# Reading a minibinder interface on an HD domain protein

The target is an HD domain-containing protein from Pseudomonadota: MSDTPVSDPVRQELLDIFVGRATRRYGLSDINQLQHALQAAALAETDGAPSATVLASLLHDVGHMIHGLGEDPAARGVDDVHEELGARWLAERFGPAVSEPVRLHVAAKRYLCTVESDYFGKLAPDSVRSLELQGGLMSPDEIAAFRANPFHAEAVRLRRYDEEAKDPRAQTPDFDHYLRHIPACRR

The starting design is a 65-residue minibinder: MPRYTAEEFREEFERIKREEVSASEFFEFLLEILRNLGDKGKKLADEFHKEFHKIMFERARRKRR

Predicted complex (target, then binder):
Amino acid sequence: MSDTPVSDPVRQELLDIFVGRATRRYGLSDINQLQHALQAAALAETDGAPSATVLASLLHDVGHMIHGLGEDPAARGVDDVHEELGARWLAERFGPAVSEPVRLHVAAKRYLCTVESDYFGKLAPDSVRSLELQGGLMSPDEIAAFRANPFHAEAVRLRRYDEEAKDPRAQTPDFDHYLRHIPACRR
Amino acid sequence: MPRYTAEEFREEFERIKREEVSASEFFEFLLEILRNLGDKGKKLADEFHKEFHKIMFERARRKRR
């Protein structure tokens, strides 16, 4: 399993992005973007999630890292739509079980804030700031459309890991560990 | 279930704003508007949604000292 051929261009591409570039601070928290990615993946894997969900969790913020966006657009009042950019990038490399939960993970935040009584009050400050830029609470029509999406449950699952993955003291396996999930999810 | 007019829903929304009702309870209130008034209630529900949204974020900002 750890012997995935070095020649797989997706493996090296991900290492370059996440290990080579993802040292910027993640939002307002005391962790960087690589730590956040690893924690989300670790939560998914420990929870027994499918390989596609572990990869979606690991890679959900890739859109922040592949565009020349500058630091912290949300602090400047800018929605960078990273979930759409990231999902398109992932869809070229993986199947929809990876890309679609990523595309929907911001919508899943809006959904949970609307339908779960305590979810909004428990959001981290960076998540509240970005939520307002991203559209805030969902309308009844938006809720119906979200629930009709076949990947909505996986998007909600991913969003819960995303929100929890903010612990500066958490320890996780290295990035290479999670690349073992790639062969099951390649396009 | 009793019929409610748009004015009665407006009165209930004033209570919702005062009592810091959760987003999920507010969502059920929007569904009640649509159930009672159908398509005629959509503008009212949208109006309340926008206002509640503003109030919710204002409250969140105050709690983040």
């Amino acid at each position: 399993m750890s012997d995935t051929p070095v020649s797989d261009p997706v493996r090296q591409e991900l290492l370059d992005i996440f290990v080579g570039r993802a040292t910027r601070r993640y939002g307002l928290s005391d962790i960087n973007q690589l730590q956040h990615a690893l924690q989300a993946a670790a939560l998914a894997e420990t929870d027994g999630a499918p390989s596609a969900t572990v990869l979606a969790s690991l890679l959900h913020d890739v859109g922040h890292m592949i565009h020349g966006l500058g630091e912290d657009p949300a602090a400047r009042g800018v929605d960078d739509v990273h979930e759409e950019l990231g999902a398109r990038w992932l869809a070229e490399r993986f199947g929809p079980a990876v890309s679609e939960p990523v595309r929907l993970h911001v919508a899943a935040k809006r959904y949970l804030c609307t339908v779960e009584s305590d979810y909004f009050g428990k959001l981290a400050p960076d998540s509240v700031r970005s939520l307002e830029l991203q559209g805030g609470l969902m309308s009844p029509d938006e809720i119906a459309a979200f629930r009709a999406n076949p990947f909505h449950a996986e998007a909600v699952r991913l969003r819960r890991y995303d929100e929890e993955a903010k612990d500066p003291r958490a320890q996780t396996p290295d990035f290479d560990h999670y690349l073992r999930h790639i062969p099951a999810c390649r396009r | 279930m009793p019929r409610y007019t748009a004015e009665e829903f407006r009165e209930e929304f004033e209570r919702i704003k005062r009592e810091e009702v959760s987003a999920s309870e507010f969502f059920e209130f929007l569904l009640e508007i649509l159930r009672n008034l159908g398509d005629k209630g959509k503008k009212l529900a949208d109006e309340f949604h926008k206002e509640f949204h503003k109030i919710m974020f204002e409250r969140a900002r105050r709690k983040r000292r």

The site spans target residues C113 to I143, mixing helices and loops. It offers nonpolar side chains such as F120, V128, L137 and P140, alongside the acidic E132 and D141. The binder meets it mainly through helices 2 and 3. Throughout, residues numbered above 100 belong to the target, and the rest to the binder.

All structures and binding effects here are computed, not measured. Each candidate is built on the reference, the best design so far, and compared with it.

## 1. S24P and R35E

Do S24P and R35E cost us anything in predicted binding?

Result: No, the candidate gains binding in the model and becomes the reference.

Near the start of helix 2, S24 makes a backbone hydrogen bond with target T114. Proline loses it, but keeps V115 and S117 and adds E116, while A23 reaches T114. Proline often suits a helix's first turn, which may help. Position 35 has no steady contact either way, and neither mutation can be credited alone.

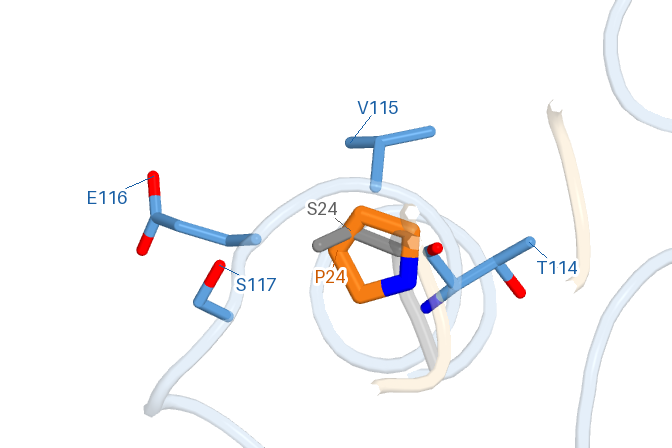
S24P beside T114, V115, E116 and S117, with the old side chain gray, the new one orange and target residues blue. The close-ups each come from a single predicted structure, whose polar contacts are dashed; the discussion ignores those that don't recur across predictions.

## 2. F57Y

How should F57Y rank against the reference in predicted binding?

Result: Far below the reference, which stays.

On helix 3, F57 nestles among target F120, V128, L131, E132 and G136. Tyrosine gains a hydrogen bond to the E132 backbone but loses L131 and G136, and the R61 salt bridge to E132 disappears. The hydroxyl probably forces the ring out of a snug, largely nonpolar fit.

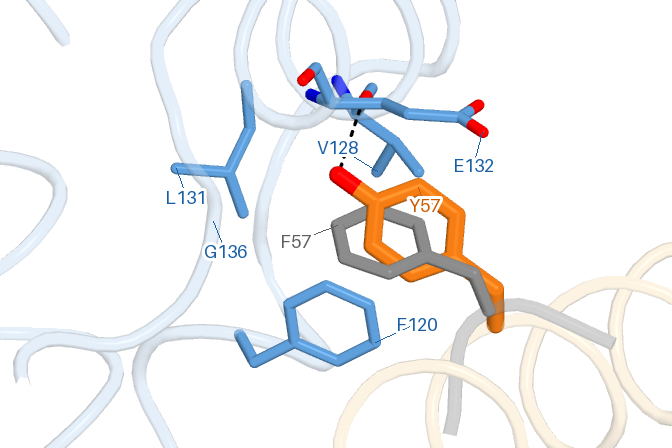
F57Y with target F120, V128, L131, E132 and G136.

## 3. F27L, E47R and H49Q

Do F27L, E47R and H49Q damage predicted binding?

Result: They do; modelled binding suffers badly, and we keep the reference.

In the reference, F27 rests against target T114, P140 and I143, H49 hydrogen-bonds to the backbone of L137 and M138, and E47 has no lasting partner. The candidate cannot be placed reliably, so we cannot tell which change is responsible.

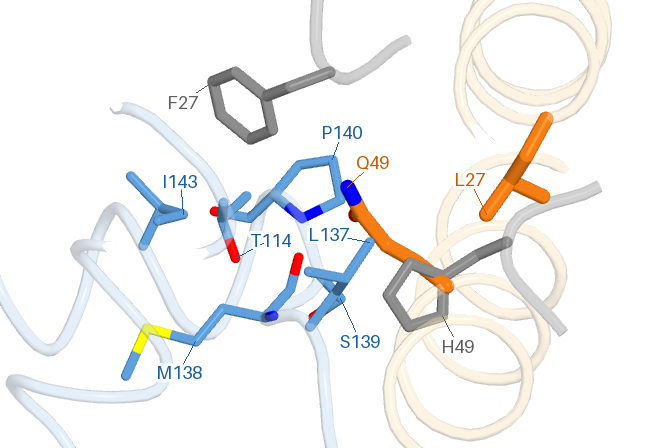
H49Q and F27L laid onto the reference pose, near target T114, L137, M138, P140 and I143.

## 4. H49L

What is the effect of H49L on predicted affinity?

Result: Computed affinity increases, and H49L is carried forward.

Leucine gives up both of histidine's hydrogen bonds and lies against target S139 instead of M138. One turn along helix 3, H53 now bonds to the L137 backbone. A plausible reading is that leucine covers the loop well while a neighbour supplies the polar partner.

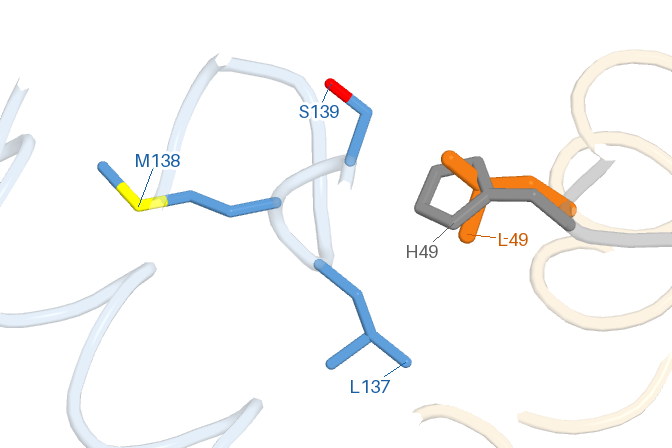
H49L with target L137, M138 and S139.

## 5. F27E, F52H and F57Y

Would F27E, F52H and F57Y be expected to make binding worse or better?

Result: Much worse in the prediction, so the reference stands.

No dependable bound structure emerges. All three phenylalanines cover largely nonpolar target surface: F27 at P140 and I143, F52 at L137, and F57 around F120. Each replacement is more polar, but F57Y is already costly alone, so the other two cannot be judged separately.

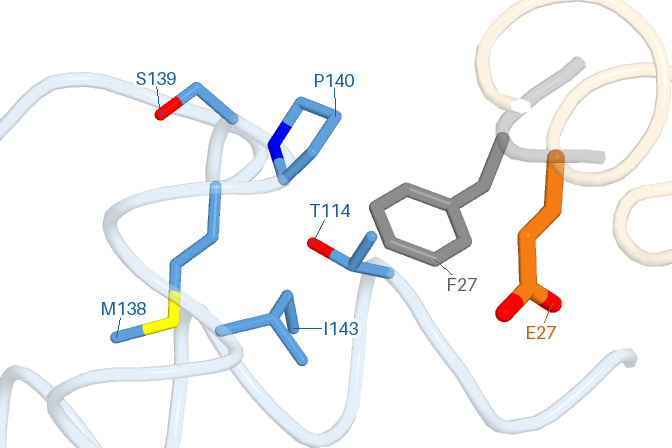
F27E laid onto the reference pose, near target T114, M138, S139, P140 and I143.

## 6. F27L, L34E and H53N

Do F27L, L34E and H53N weaken the modelled interaction?

Result: No, the predicted interaction tightens, and all three enter the reference.

L27 keeps phenylalanine's contacts with target T114, P140 and I143, so an aromatic ring seems unnecessary here. N53 preserves the contacts with G136 and L137, including the backbone hydrogen bond, and L49 now reaches L137 too. E34 still meets P140, though it brings a like charge near D141. Closer coverage of L137 may help, but no mutation is isolated.

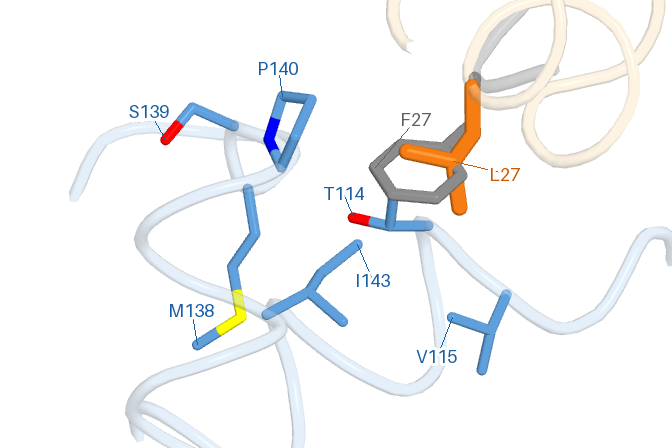
F27L with target T114, V115, M138, S139, P140 and I143.

## 7. E34Q and L49P

Do E34Q and L49P carry a cost in predicted binding?

Result: Yes, some computed binding is lost, and neither is kept.

Q34 replaces the like-charge pairing with a hydrogen bond to target D141, which looks helpful. P49, however, loses leucine's hold on L137 and S139. Proline within a helix also disrupts backbone hydrogen bonding, making it the likelier cause.

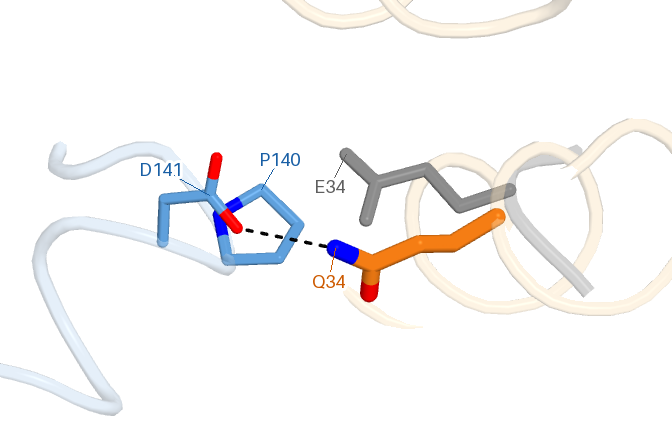
E34Q with target P140 and D141.

## 8. N53V and M56E

Where should the candidate with N53V and M56E rank in predicted binding?

Result: Far below the reference, so both are dropped.

The model finds no convincing placement. Valine cannot supply N53's side-chain hydrogen bond to the target L137 backbone, and glutamate puts a charge where M56 covers F120 and L137. Either could plausibly undermine helix 3's grip.

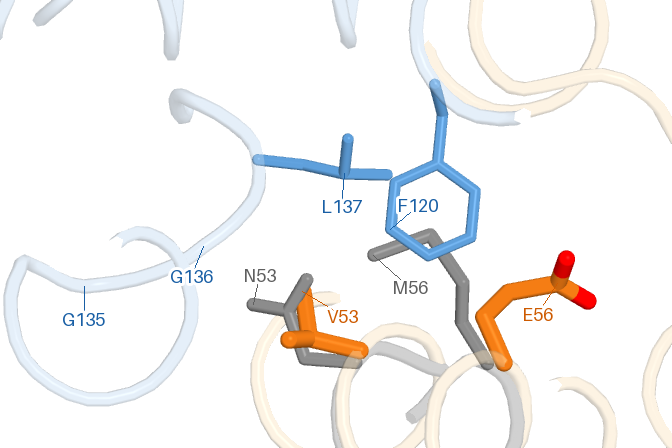
N53V and M56E laid onto the reference pose, near target F120, G135, G136 and L137.

## 9. A23G and E34L

Do A23G and E34L harm predicted binding?

Result: They don't; modelled binding is about stable, and the reference is unchanged.

A23 sits against target T114 and L137, whereas glycine only grazes them and C113. L34 keeps P140 and removes the charge near D141. Elsewhere, S22 gains contact with S117, and N53 no longer nestles against L137. These effects may be small or may cancel.

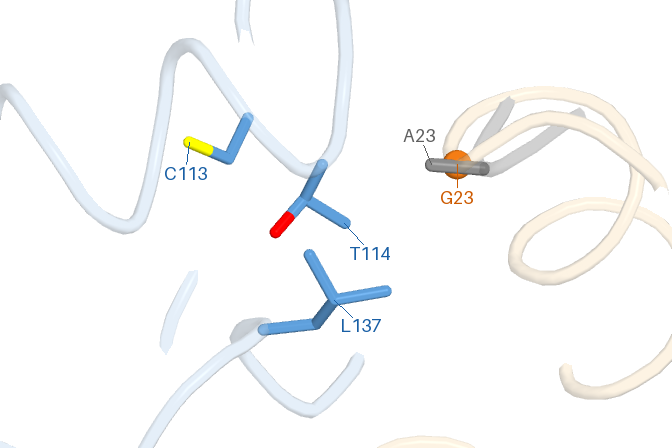
A23G with target C113, T114 and L137.

## 10. L31I, E34D and F57L

How do L31I, E34D and F57L affect predicted affinity?

Result: Computed affinity decreases, so the reference remains.

I31 retains target P140, but the shorter D34 loses it. L57 keeps only F120 and E132, leaving V128, L131 and G136. A60 picks up V128, while M56 loses L137. An underfilled space at 57 is a likely contributor, though the other mutations may share responsibility.

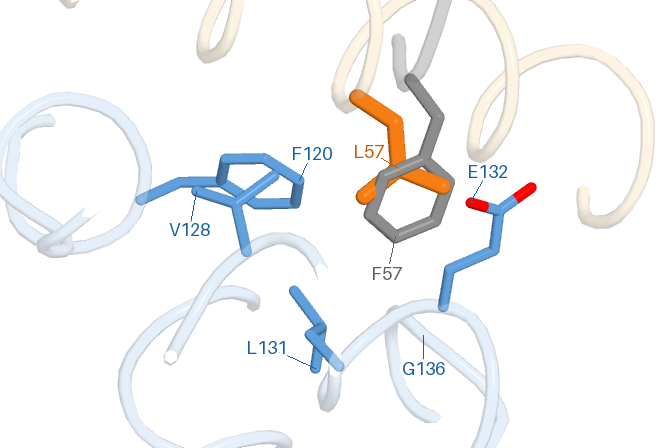
F57L with target F120, V128, L131, E132 and G136.

## 11. E34I

Hypothetically, would E34I make this binder worse or better?

Result: Neither, as far as the prediction can tell; E34 stays.

Isoleucine keeps the contact with target P140 and removes the like charge beside D141. That apparent repulsion therefore seems to cost little, perhaps because water screens it.

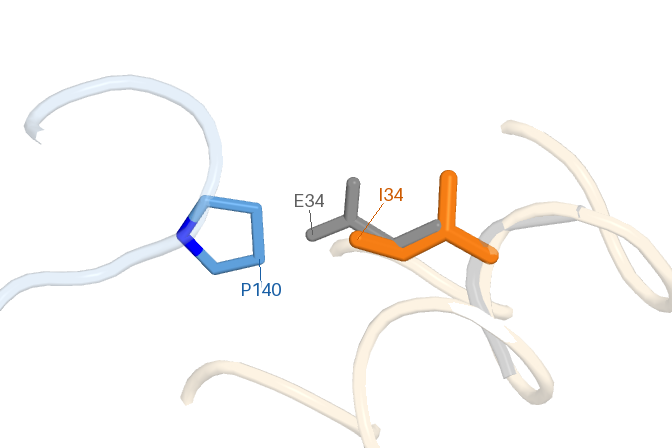
E34I with target P140.

## 12. L30E and K42Q

Do L30E and K42Q weaken the modelled interaction?

Result: No, the predicted interaction is essentially unaffected, and we retain the reference.

On helix 2, E30 touches target P140 as leucine does. On helix 3, K42 forms a salt bridge with D141 in the reference, which glutamine exchanges for a hydrogen bond. Both contacts survive in some form, which may explain the tolerance.

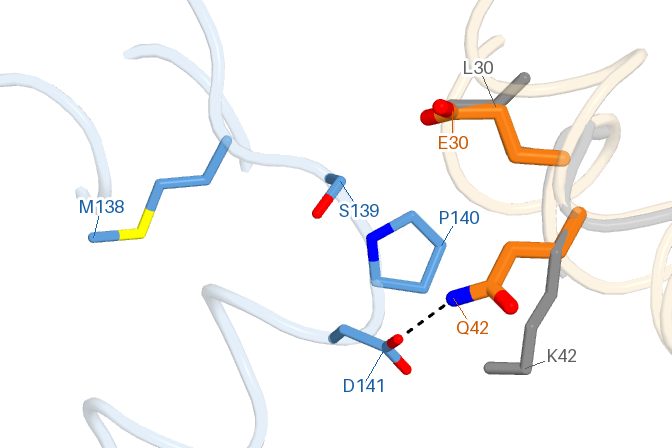
L30E and K42Q with target M138, S139, P140 and D141.

## 13. S22R, L49E and F57L

Do S22R, L49E and F57L cost us anything in predicted binding?

Result: Yes, modelled binding drops sharply, and none is adopted.

The candidate has no trustworthy bound arrangement. In the reference, S22 only brushes target S117, while L49 covers L137 and S139. Placing a charge at 49 while shrinking F57 plausibly weakens helix 3 at two points, though R22 cannot be cleared.

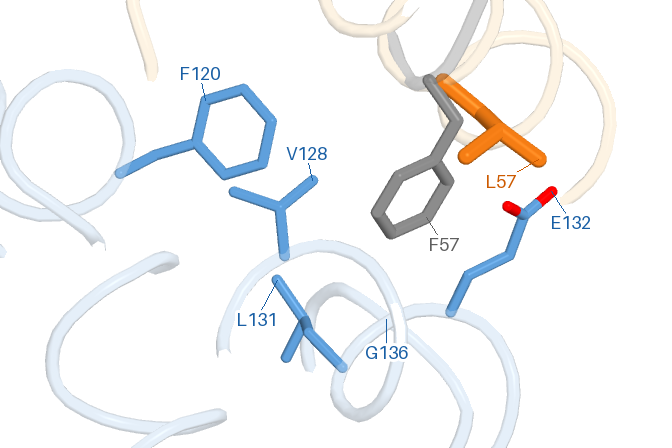
F57L laid onto the reference pose, near target F120, V128, L131, E132 and G136.

## 14. K42R and F52M

How should the candidate with K42R and F52M rank in predicted binding?

Result: About level with the reference, which stays in place.

Arginine preserves the salt bridge with target D141. M52 only skims L137, where phenylalanine sits firmly. A23 and N53 also lose packing against L137, and R64 leaves P125, while N53 gains a hydrogen bond to the G135 backbone. The contacts do not clearly explain why these losses cost so little.

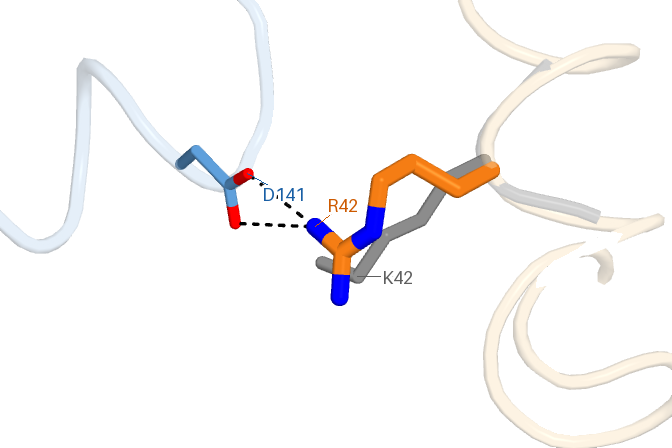
K42R with target D141.

## 15. S22I

Does S22I damage predicted binding?

Result: It doesn't; computed binding holds about steady, and S22 stays.

In the loop before helix 2, isoleucine makes fuller contact with target S117 than serine does, while L27 loses P140. Extra bulk against a small polar residue apparently offers little net benefit.

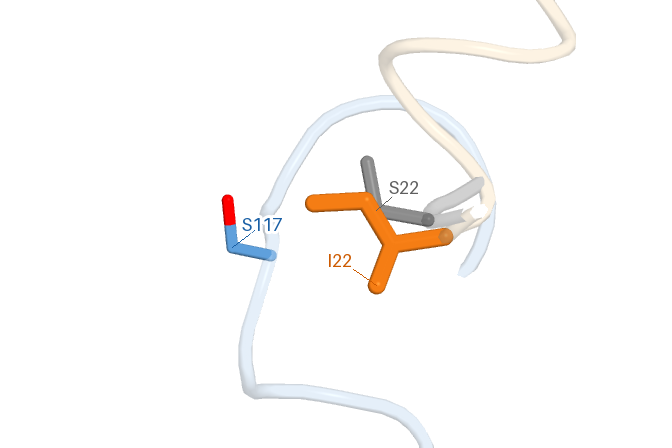
S22I with target S117.

## What this target wants

The best design is candidate 6, carrying S24P, F27L, L34E, R35E, H49L and H53N: MPRYTAEEFREEFERIKREEVSAPEFLEFLLEIEENLGDKGKKLADEFLKEFNKIMFERARRKRR

Its predicted binding is far better than the starting design's, and its interface is modelled with confidence.

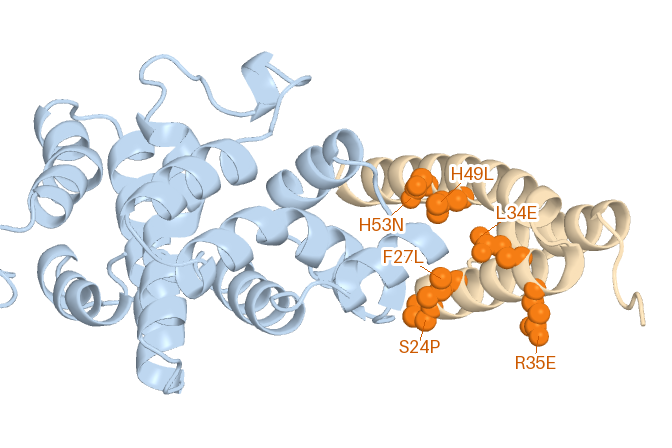
The final complex, with the target pale blue, the binder pale orange and side chains that differ from the start as orange spheres.

On helix 3, the predictions favor phenylalanine at 57, seated among target F120, V128 and L131, with R61 pairing with E132. They favor leucine at 49 by L137 and S139. The best design also keeps nonpolar M56 over F120 and L137, and a hydrogen-bond donor at 53 for the L137 backbone.

On helix 2, the favored combination has proline at 24, near target V115 to S117, and leucine at 27, against T114, P140 and I143. Positions 22, 30, 34 and 42 appear more forgiving.

The clearest thing to avoid is tyrosine at 57. Leucine at 57, proline or glutamate at 49, valine at 53 and glutamate at 27 or 56 also accompany weaker predicted binding, though only in combination with other mutations.